Researcher: How does a nanobody grip a site made of an exposed strand, a neighbouring helix and a proline-rich tail, where greasy side chains lie among charged ones? The target is an anti-anti-sigma regulatory factor from Micromonospora.

The target sequence is: MTPPPPPRRLALVEVRIDEDDLHQLRETRACLDRLLALRPGRVEVDLSGCRRLDLAALHLLRDVHRRLAEVRAVLAVRAADPEVRRSLRAAGLEPSLPAPADQEGRVR

The starting nanobody, numbered sequentially along its chain, is: QVQLVESGGALVQPGGSLRLSCAASGFISSSAILRWYRQAPGKEREWVAGMKSPLSIRSYEDSVKGRFTISRDDARNTVYLQMNSLKPEDTAVYYCNVEDGGTYWGQGTQVTVSS

Here is the predicted structure of the unmutated complex.
């Protein structure tokens, strides 16, 4: 039995980057490079597990943003920590909150 | 060889939720690619969601994004599909697929969303 062909496109890809991934930035970059080769239409990066982003991490996210924009795709970044959010804004990456919450019962 | 058995399919009302499970009988490596497919009557099997490491990368077909969540529990050797806000259009047989040195399929579990 022949398996169905893989999808011609990936509409949404979710990625979680935590503190350990930021300590292994070369491996994280390689993984993101392979992901972008699949030509996703939208990539959502969840940074809610991070308390700070150094310049190298910010440069990586800006590079991903630029590469997605070149093919009319979207990067969305979610972050909760106020310092992480400020760093993202300073880098031109407007973060959204991890979950829009009017109340606890609507999350996840 | 890995054998996959899906479970959790049921008849539910629109707006309801279900959690599908895919229990594996053999070793699934941490680098395996995990997927859910579905096949509605008279239609071809279509990809629904996928998951791979590292970075817990999860990907979803447009019609299910925001409603379905793929996950795995390594301790139980099981793949899950949490389905929320179910619609009649989600009615299908759901299949688990694992790619780990080879390609493995389960026999499917029926999900029916109807009043």
């Amino acid at each position: 039995m022949t398996p169905p062909p893989p999808p011609r496109r990936l509409a949404l890809v979710e990625v979680r980057i935590d503190e350990d991934d930021l300590h292994q930035l070369r491996e994280t970059r390689a993984c993101l490079d392979r992901l972008l080769a699949l030509r996703p239409g939208r990539v959502e990066v969840d940074l809610s597990g991070c308390r700070r982003l150094d310049l190298a991490a910010l440069h990586l996210l800006r590079d991903v943003h630029r590469r997605l924009a070149e093919v009319r795709a979207v990067l969305a970044v979610r972050a909760a920590d106020p310092e992480v959010r400020r760093s993202l804004r300073a880098a031109g990456l407007e973060p959204s909150l991890p979950a829009p919450a009017d109340q606890e019962g609507r999350v996840r | 060889q890995v054998q996959l058995v899906e479970s959790g399919g049921a008849l539910v009302q629109p707006g309801g939720s279900l959690r599908l499970s895919c229990a594996a009988s053999g070793f699934i490596s941490s680098s395996a690619i995990l997927r859910w497919y579905r096949q509605a009557p008279g239609k071809e099997r279509e990809w629904v969601a996928g998951m791979k490491s590292p970075l817990s990368i999860r990907s979803y077909e447009d019609s299910v994004k925001g409603r379905f969540t793929i996950s795995r529990d390594d301790a139980r050797n099981t793949v899950y599909l949490q389905m929320n806000s179910l619609k009649p259009e989600d009615t299908a047989v759901y299949y688990c697929n694992v790619e780990d040195g080879g390609t493995y399929w389960g026999q499917g579990t029926q999900v029916t969303v109807s009043s």

Modeller: The structures are computed rather than measured, so every binding effect is a prediction. At the start, the binder's CDR2 and adjoining framework run along the target strand, making backbone hydrogen bonds to target L12, E14 and R16. Binder framework aromatics meet the tail.

Researcher: How does the variant with I33D and I57M bind compared with the starting design?

Modeller: It is predicted to bind more tightly and becomes the current lead. Binder position 33, in CDR1, has no stable contact before or after. In CDR2, I57 only grazes the target, whereas M57 rests against target V13, V15 and L35. The longer, flexible methionine plausibly fills that hydrophobic patch better, though the pairing prevents assigning credit.

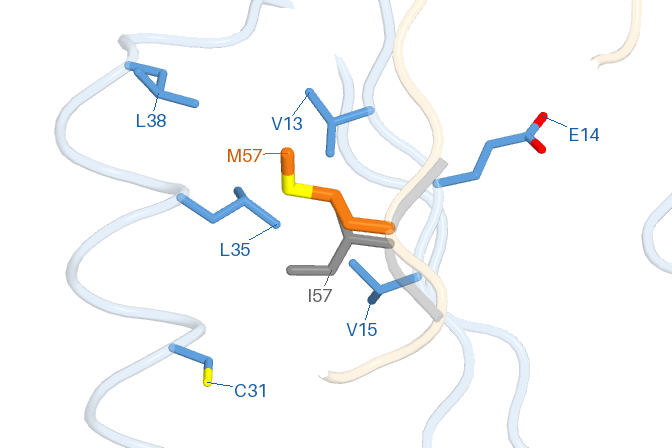
I57M beside target V13, V15 and L35, with the old side chain gray, the new one orange and target residues blue. These views use one predicted model apiece and draw its polar contacts as dashes; some don't hold up in repeat predictions, and the text doesn't count them.

Researcher: Do L55I and R58E, both in CDR2, make it a weaker binder?

Modeller: Yes, far weaker in the prediction, so both are dropped. Binder L55 nestles among target V15, D21, T28, C31 and L32, while R58 forms a salt bridge with target E14. The variant has no reliable docked position. Isoleucine branches closer to the backbone and may fit poorly, and glutamate could repel E14.

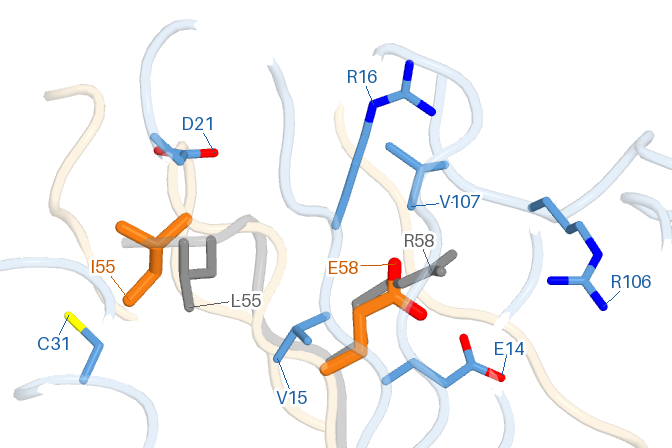
L55I and R58E laid onto the earlier pose, near target E14, V15, D21 and C31.

Researcher: Is P54R likely to hurt the interaction?

Modeller: No, it should help, and this variant becomes the current lead. The CDR2 proline lies against target C31, while the arginine sits near target R34, a like charge. Those contacts don't explain the gain. Removing proline may let the loop settle more comfortably.

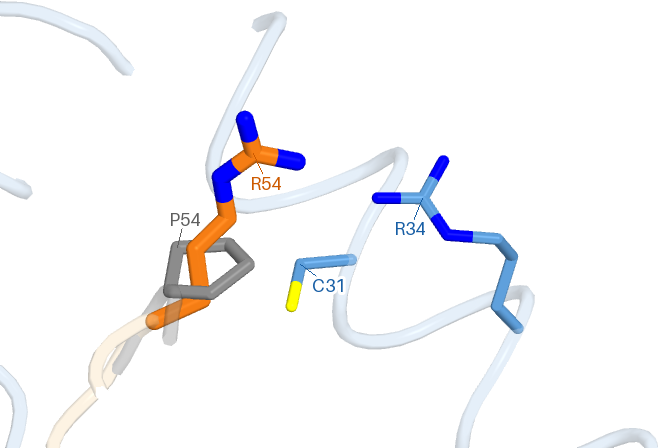
P54R near target C31 and R34.

Researcher: Do R54L and S56I make it a better binder?

Modeller: No, a much worse one by prediction, and neither is kept. Binder R54 is near target R34, and S56 brushes target E14, V15 and R16. With both replaced, no dependable complex emerges. These positions may be too exposed to suit greasy side chains, but either substitution could be responsible.

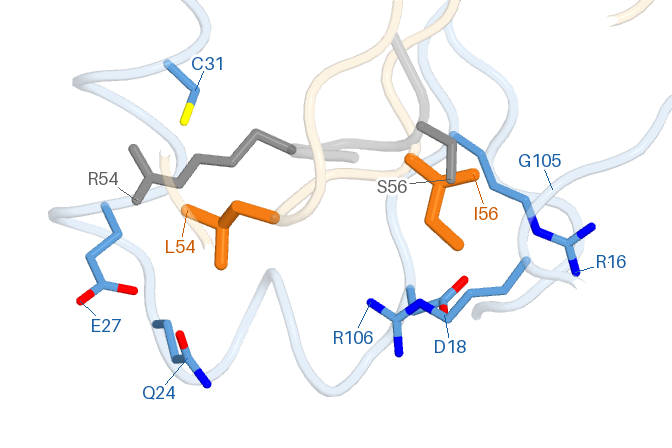
R54L and S56I near target R16, E27 and C31.

Researcher: Is L55Y with E99V an improvement or a regression?

Modeller: A large predicted regression, so the current lead stands. Binder E99, in CDR3, only skims target P3, whereas L55 is enclosed between strand and helix. The variant's placement is uncertain, but a bulky tyrosine could well overfill the leucine's pocket.

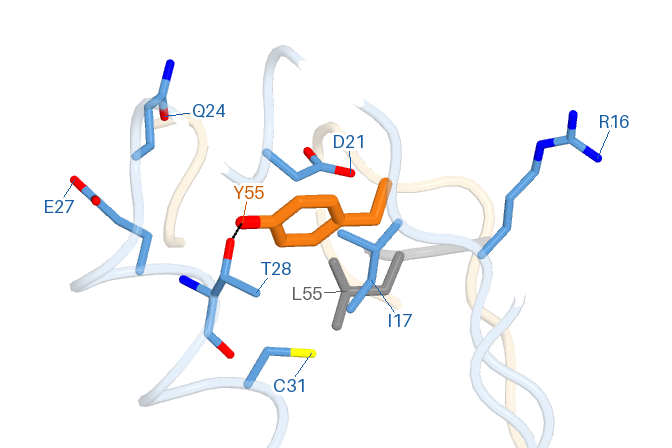
L55Y near target R16, D21, T28 and C31.

Researcher: How does the variant with S56D and T103S compare?

Modeller: It is predicted to bind more tightly, and both carry forward. Binder D56 touches target E14, V15 and R16 as lightly as serine does. In CDR3, S103 has a looser contact with target P3 than threonine has, and binder W105 loses a hydrogen bond to the backbone of target M1. Aspartate might complement R16, but the contacts offer no clear explanation.

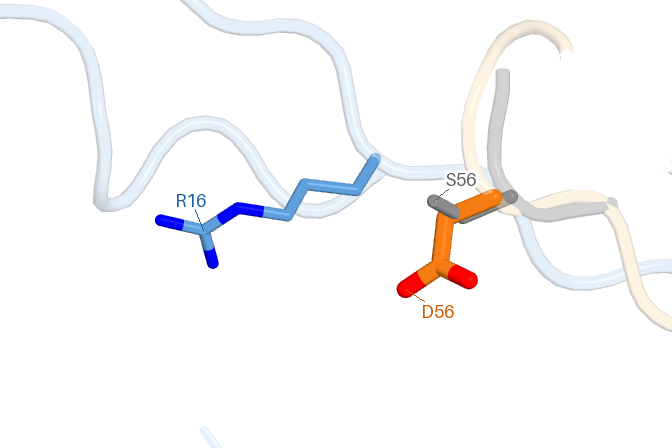
S56D beside target R16.

Researcher: Does R58K weaken binding?

Modeller: Yes, it is predicted to, so arginine stays. Both residues make the backbone hydrogen bond with target E14, and both are positive. Arginine's longer reach and broader charged group may suit that glutamate better, although the contacts show no difference.

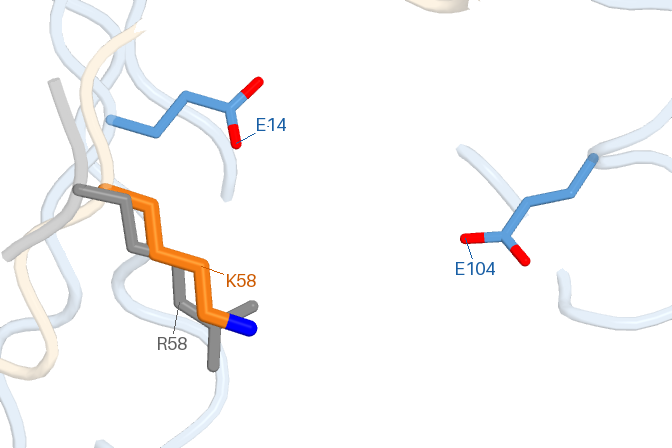
R58K near target E14 and E104.

Researcher: Are R35K and L55P likely to hurt?

Modeller: Yes, the predicted loss is large, and both are discarded. In CDR1, K35 gives up the arginine's faint contact with target P3 and P4. Binder P55 still meets target V15 and C31 but loses D21, T28 and L32, along with the backbone hydrogen bond to R16. Binder D56 picks up a bond to R16, while Y37 loses one to the tail. Proline is short and has no backbone NH, which probably leaves the pocket underfilled and alters the strand pairing.

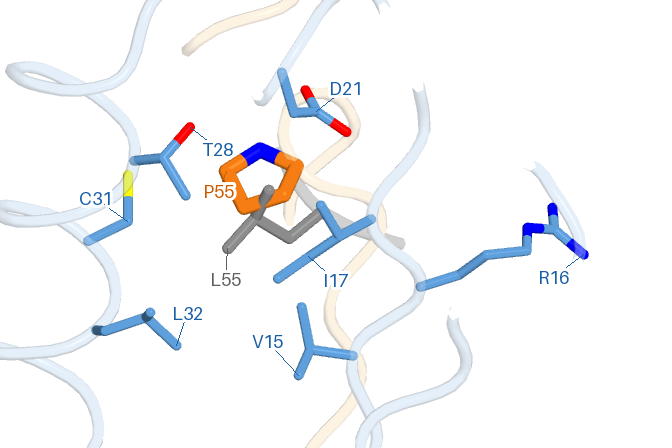
L55P among target V15, R16, T28, C31 and L32.

Researcher: Do R35N and K52E make a better binder?

Modeller: Yes, according to the prediction, and this becomes the current lead. Binder N35 lightly touches target R8, while position 52 in CDR2 has no lasting contact either way. The pose shifts: binder Y37 moves its hydrogen bond and packing from target P4 to P6, and W47 trades P6 for R8. Shedding two positive charges may suit this arginine-rich target, though neither substitution is isolated.

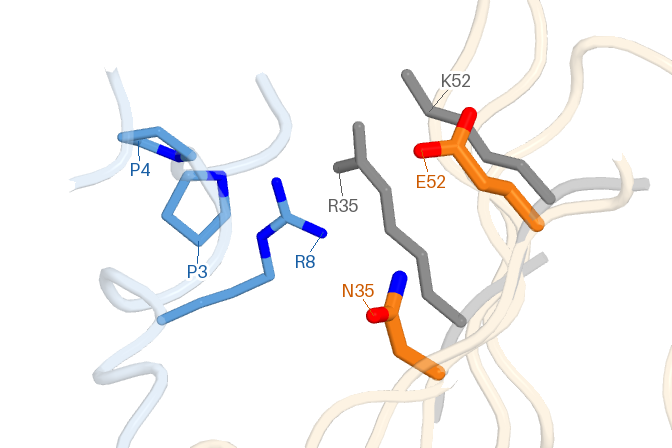
R35N and K52E with target P3, P4 and R8.

Researcher: Is D56E an improvement or a regression?

Modeller: Neither; its predicted binding is on par, and D56 stays. The longer glutamate lies against target R16, which aspartate only grazes. The added contact brings no evident benefit, perhaps because it is exposed to water.

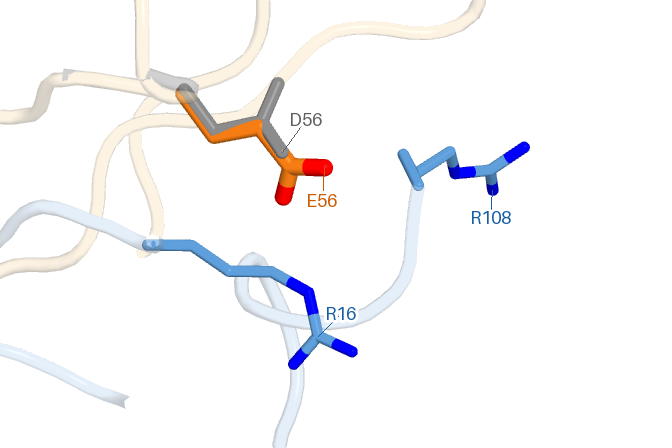
D56E near target R16 and R108.

Researcher: How does the variant with L55E and S59N bind?

Modeller: Far more weakly in the prediction, so it is set aside. Binder S59, in CDR2, fits against target L10 and V13, and L55 fills its pocket. The variant has no credible bound arrangement. Burying glutamate near target D21 would be costly, and asparagine might also crowd the serine's space.

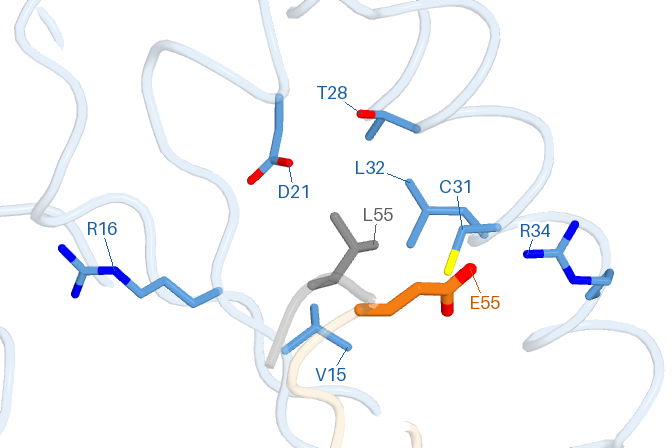
L55E laid onto the earlier pose, near target V15, D21, C31 and L32.

Researcher: Do D56S and E99D make it a weaker binder?

Modeller: Not weaker, just about equivalent by prediction, so the current lead is unchanged. Binder S56 keeps the same light contacts, and D99 loses a marginal one with target P5. A negative charge at 56 therefore looks dispensable, which cautions against crediting S56D for the earlier gain.

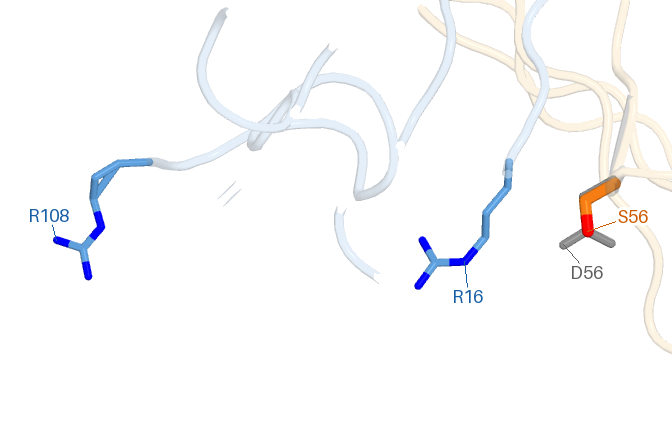
D56S near target R16 and R108.

Researcher: Is L55V with E99L likely to hurt?

Modeller: Yes, it is expected to hurt badly, and neither is adopted. Binder E99 hardly reaches target P5, whereas L55 spans target V15 to L32. No convincing pose remains. Valine is hydrophobic but probably too short for that pocket, though a penalty from leucine at 99 can't be excluded.

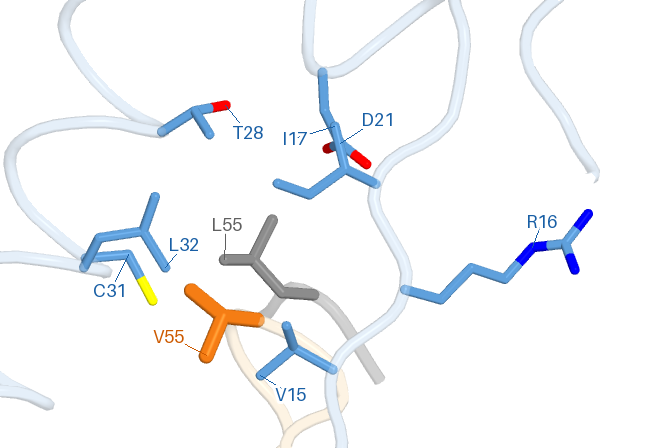
L55V laid onto the earlier pose, near target V15, T28, C31 and L32.

Researcher: Do D33Y and R58N give a better binder?

Modeller: No, a far worse one in the prediction, so both are rejected. In the current lead, binder D33 just reaches target R8, and R58 forms its salt bridge with target E14. The variant cannot be placed with confidence. Asparagine lacks the charge for that bridge, and tyrosine removes an acid near R8, so both may contribute.

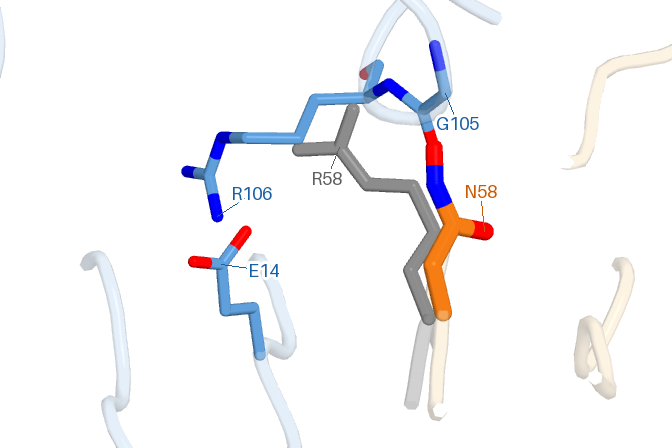
R58N near target E14 and R106.

Researcher: Is L55T with D56I an improvement or a regression?

Modeller: A large predicted regression, and the current lead holds. The leucine's pocket contacts and the aspartate's light touch on the target strand give way to an unsettled pose. Threonine is probably too small and polar for the pocket. Isoleucine at 56 also appears in an earlier weak variant, again with a partner.

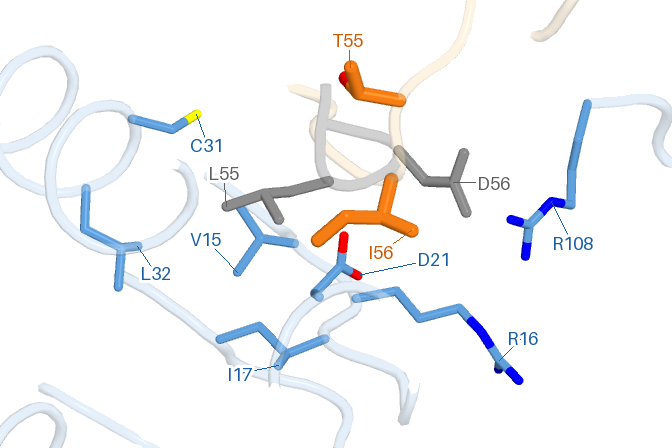
L55T and D56I laid onto the earlier pose, near target V15, R16, C31 and L32.

Researcher: How does the variant with R54I and S103T compare?

Modeller: It is predicted to bind more weakly and is not kept. Binder R54 now rests on target C31, as does I54, and T103 gains a slight contact with target P5. Removing the like charge beside target R34 might seem helpful, so the contacts don't account for the loss.

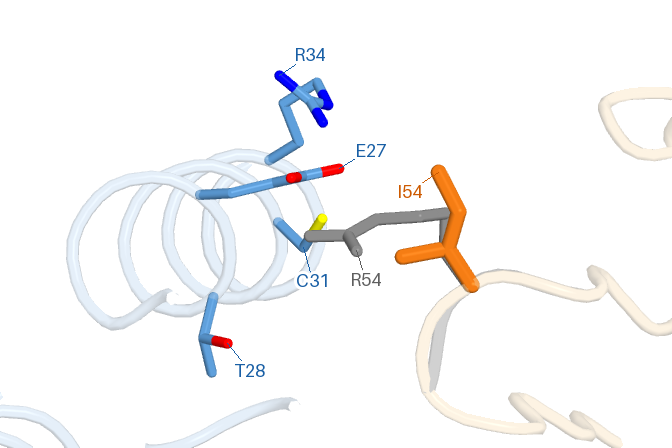
R54I near target E27, C31 and R34.

Researcher: Which design comes out best overall?

Modeller: The one carrying I33D, R35N, K52E, P54R, S56D, I57M and T103S. It is predicted to bind far better than the start, with a confidently modelled interface.

Its sequence is: QVQLVESGGALVQPGGSLRLSCAASGFISSSADLNWYRQAPGKEREWVAGMESRLDMRSYEDSVKGRFTISRDDARNTVYLQMNSLKPEDTAVYYCNVEDGGSYWGQGTQVTVSS

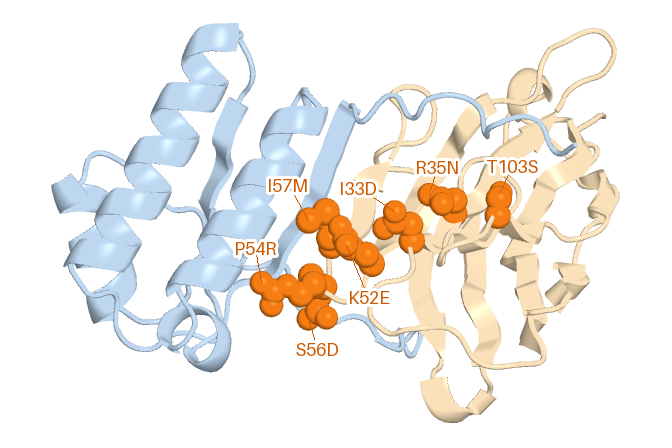
The final complex, with the target pale blue, the binder pale orange and side chains that differ from the start as orange spheres.

Researcher: What does this target want from a binder?

Modeller: The predictions favor backbone pairing along the target strand, through binder L55, R58 and Y60, with well-fitted hydrophobic side chains beside it. That means leucine at 55, in the pocket between target V15 and the helix, and probably methionine at 57, against target V13, V15 and L35. Arginine is preferred at 58, opposite target E14, and over proline at 54. Binder S59 sits against target L10 and V13, while Y37, R45, W47 and W105 hold the tail. Position 56 accepts serine, aspartate or glutamate.

They argue most strongly against replacing L55: every such variant fares far worse, although each carries a second substitution. They also disfavor replacing R58, even with lysine, and, less certainly, putting hydrophobic side chains at 54 or 56.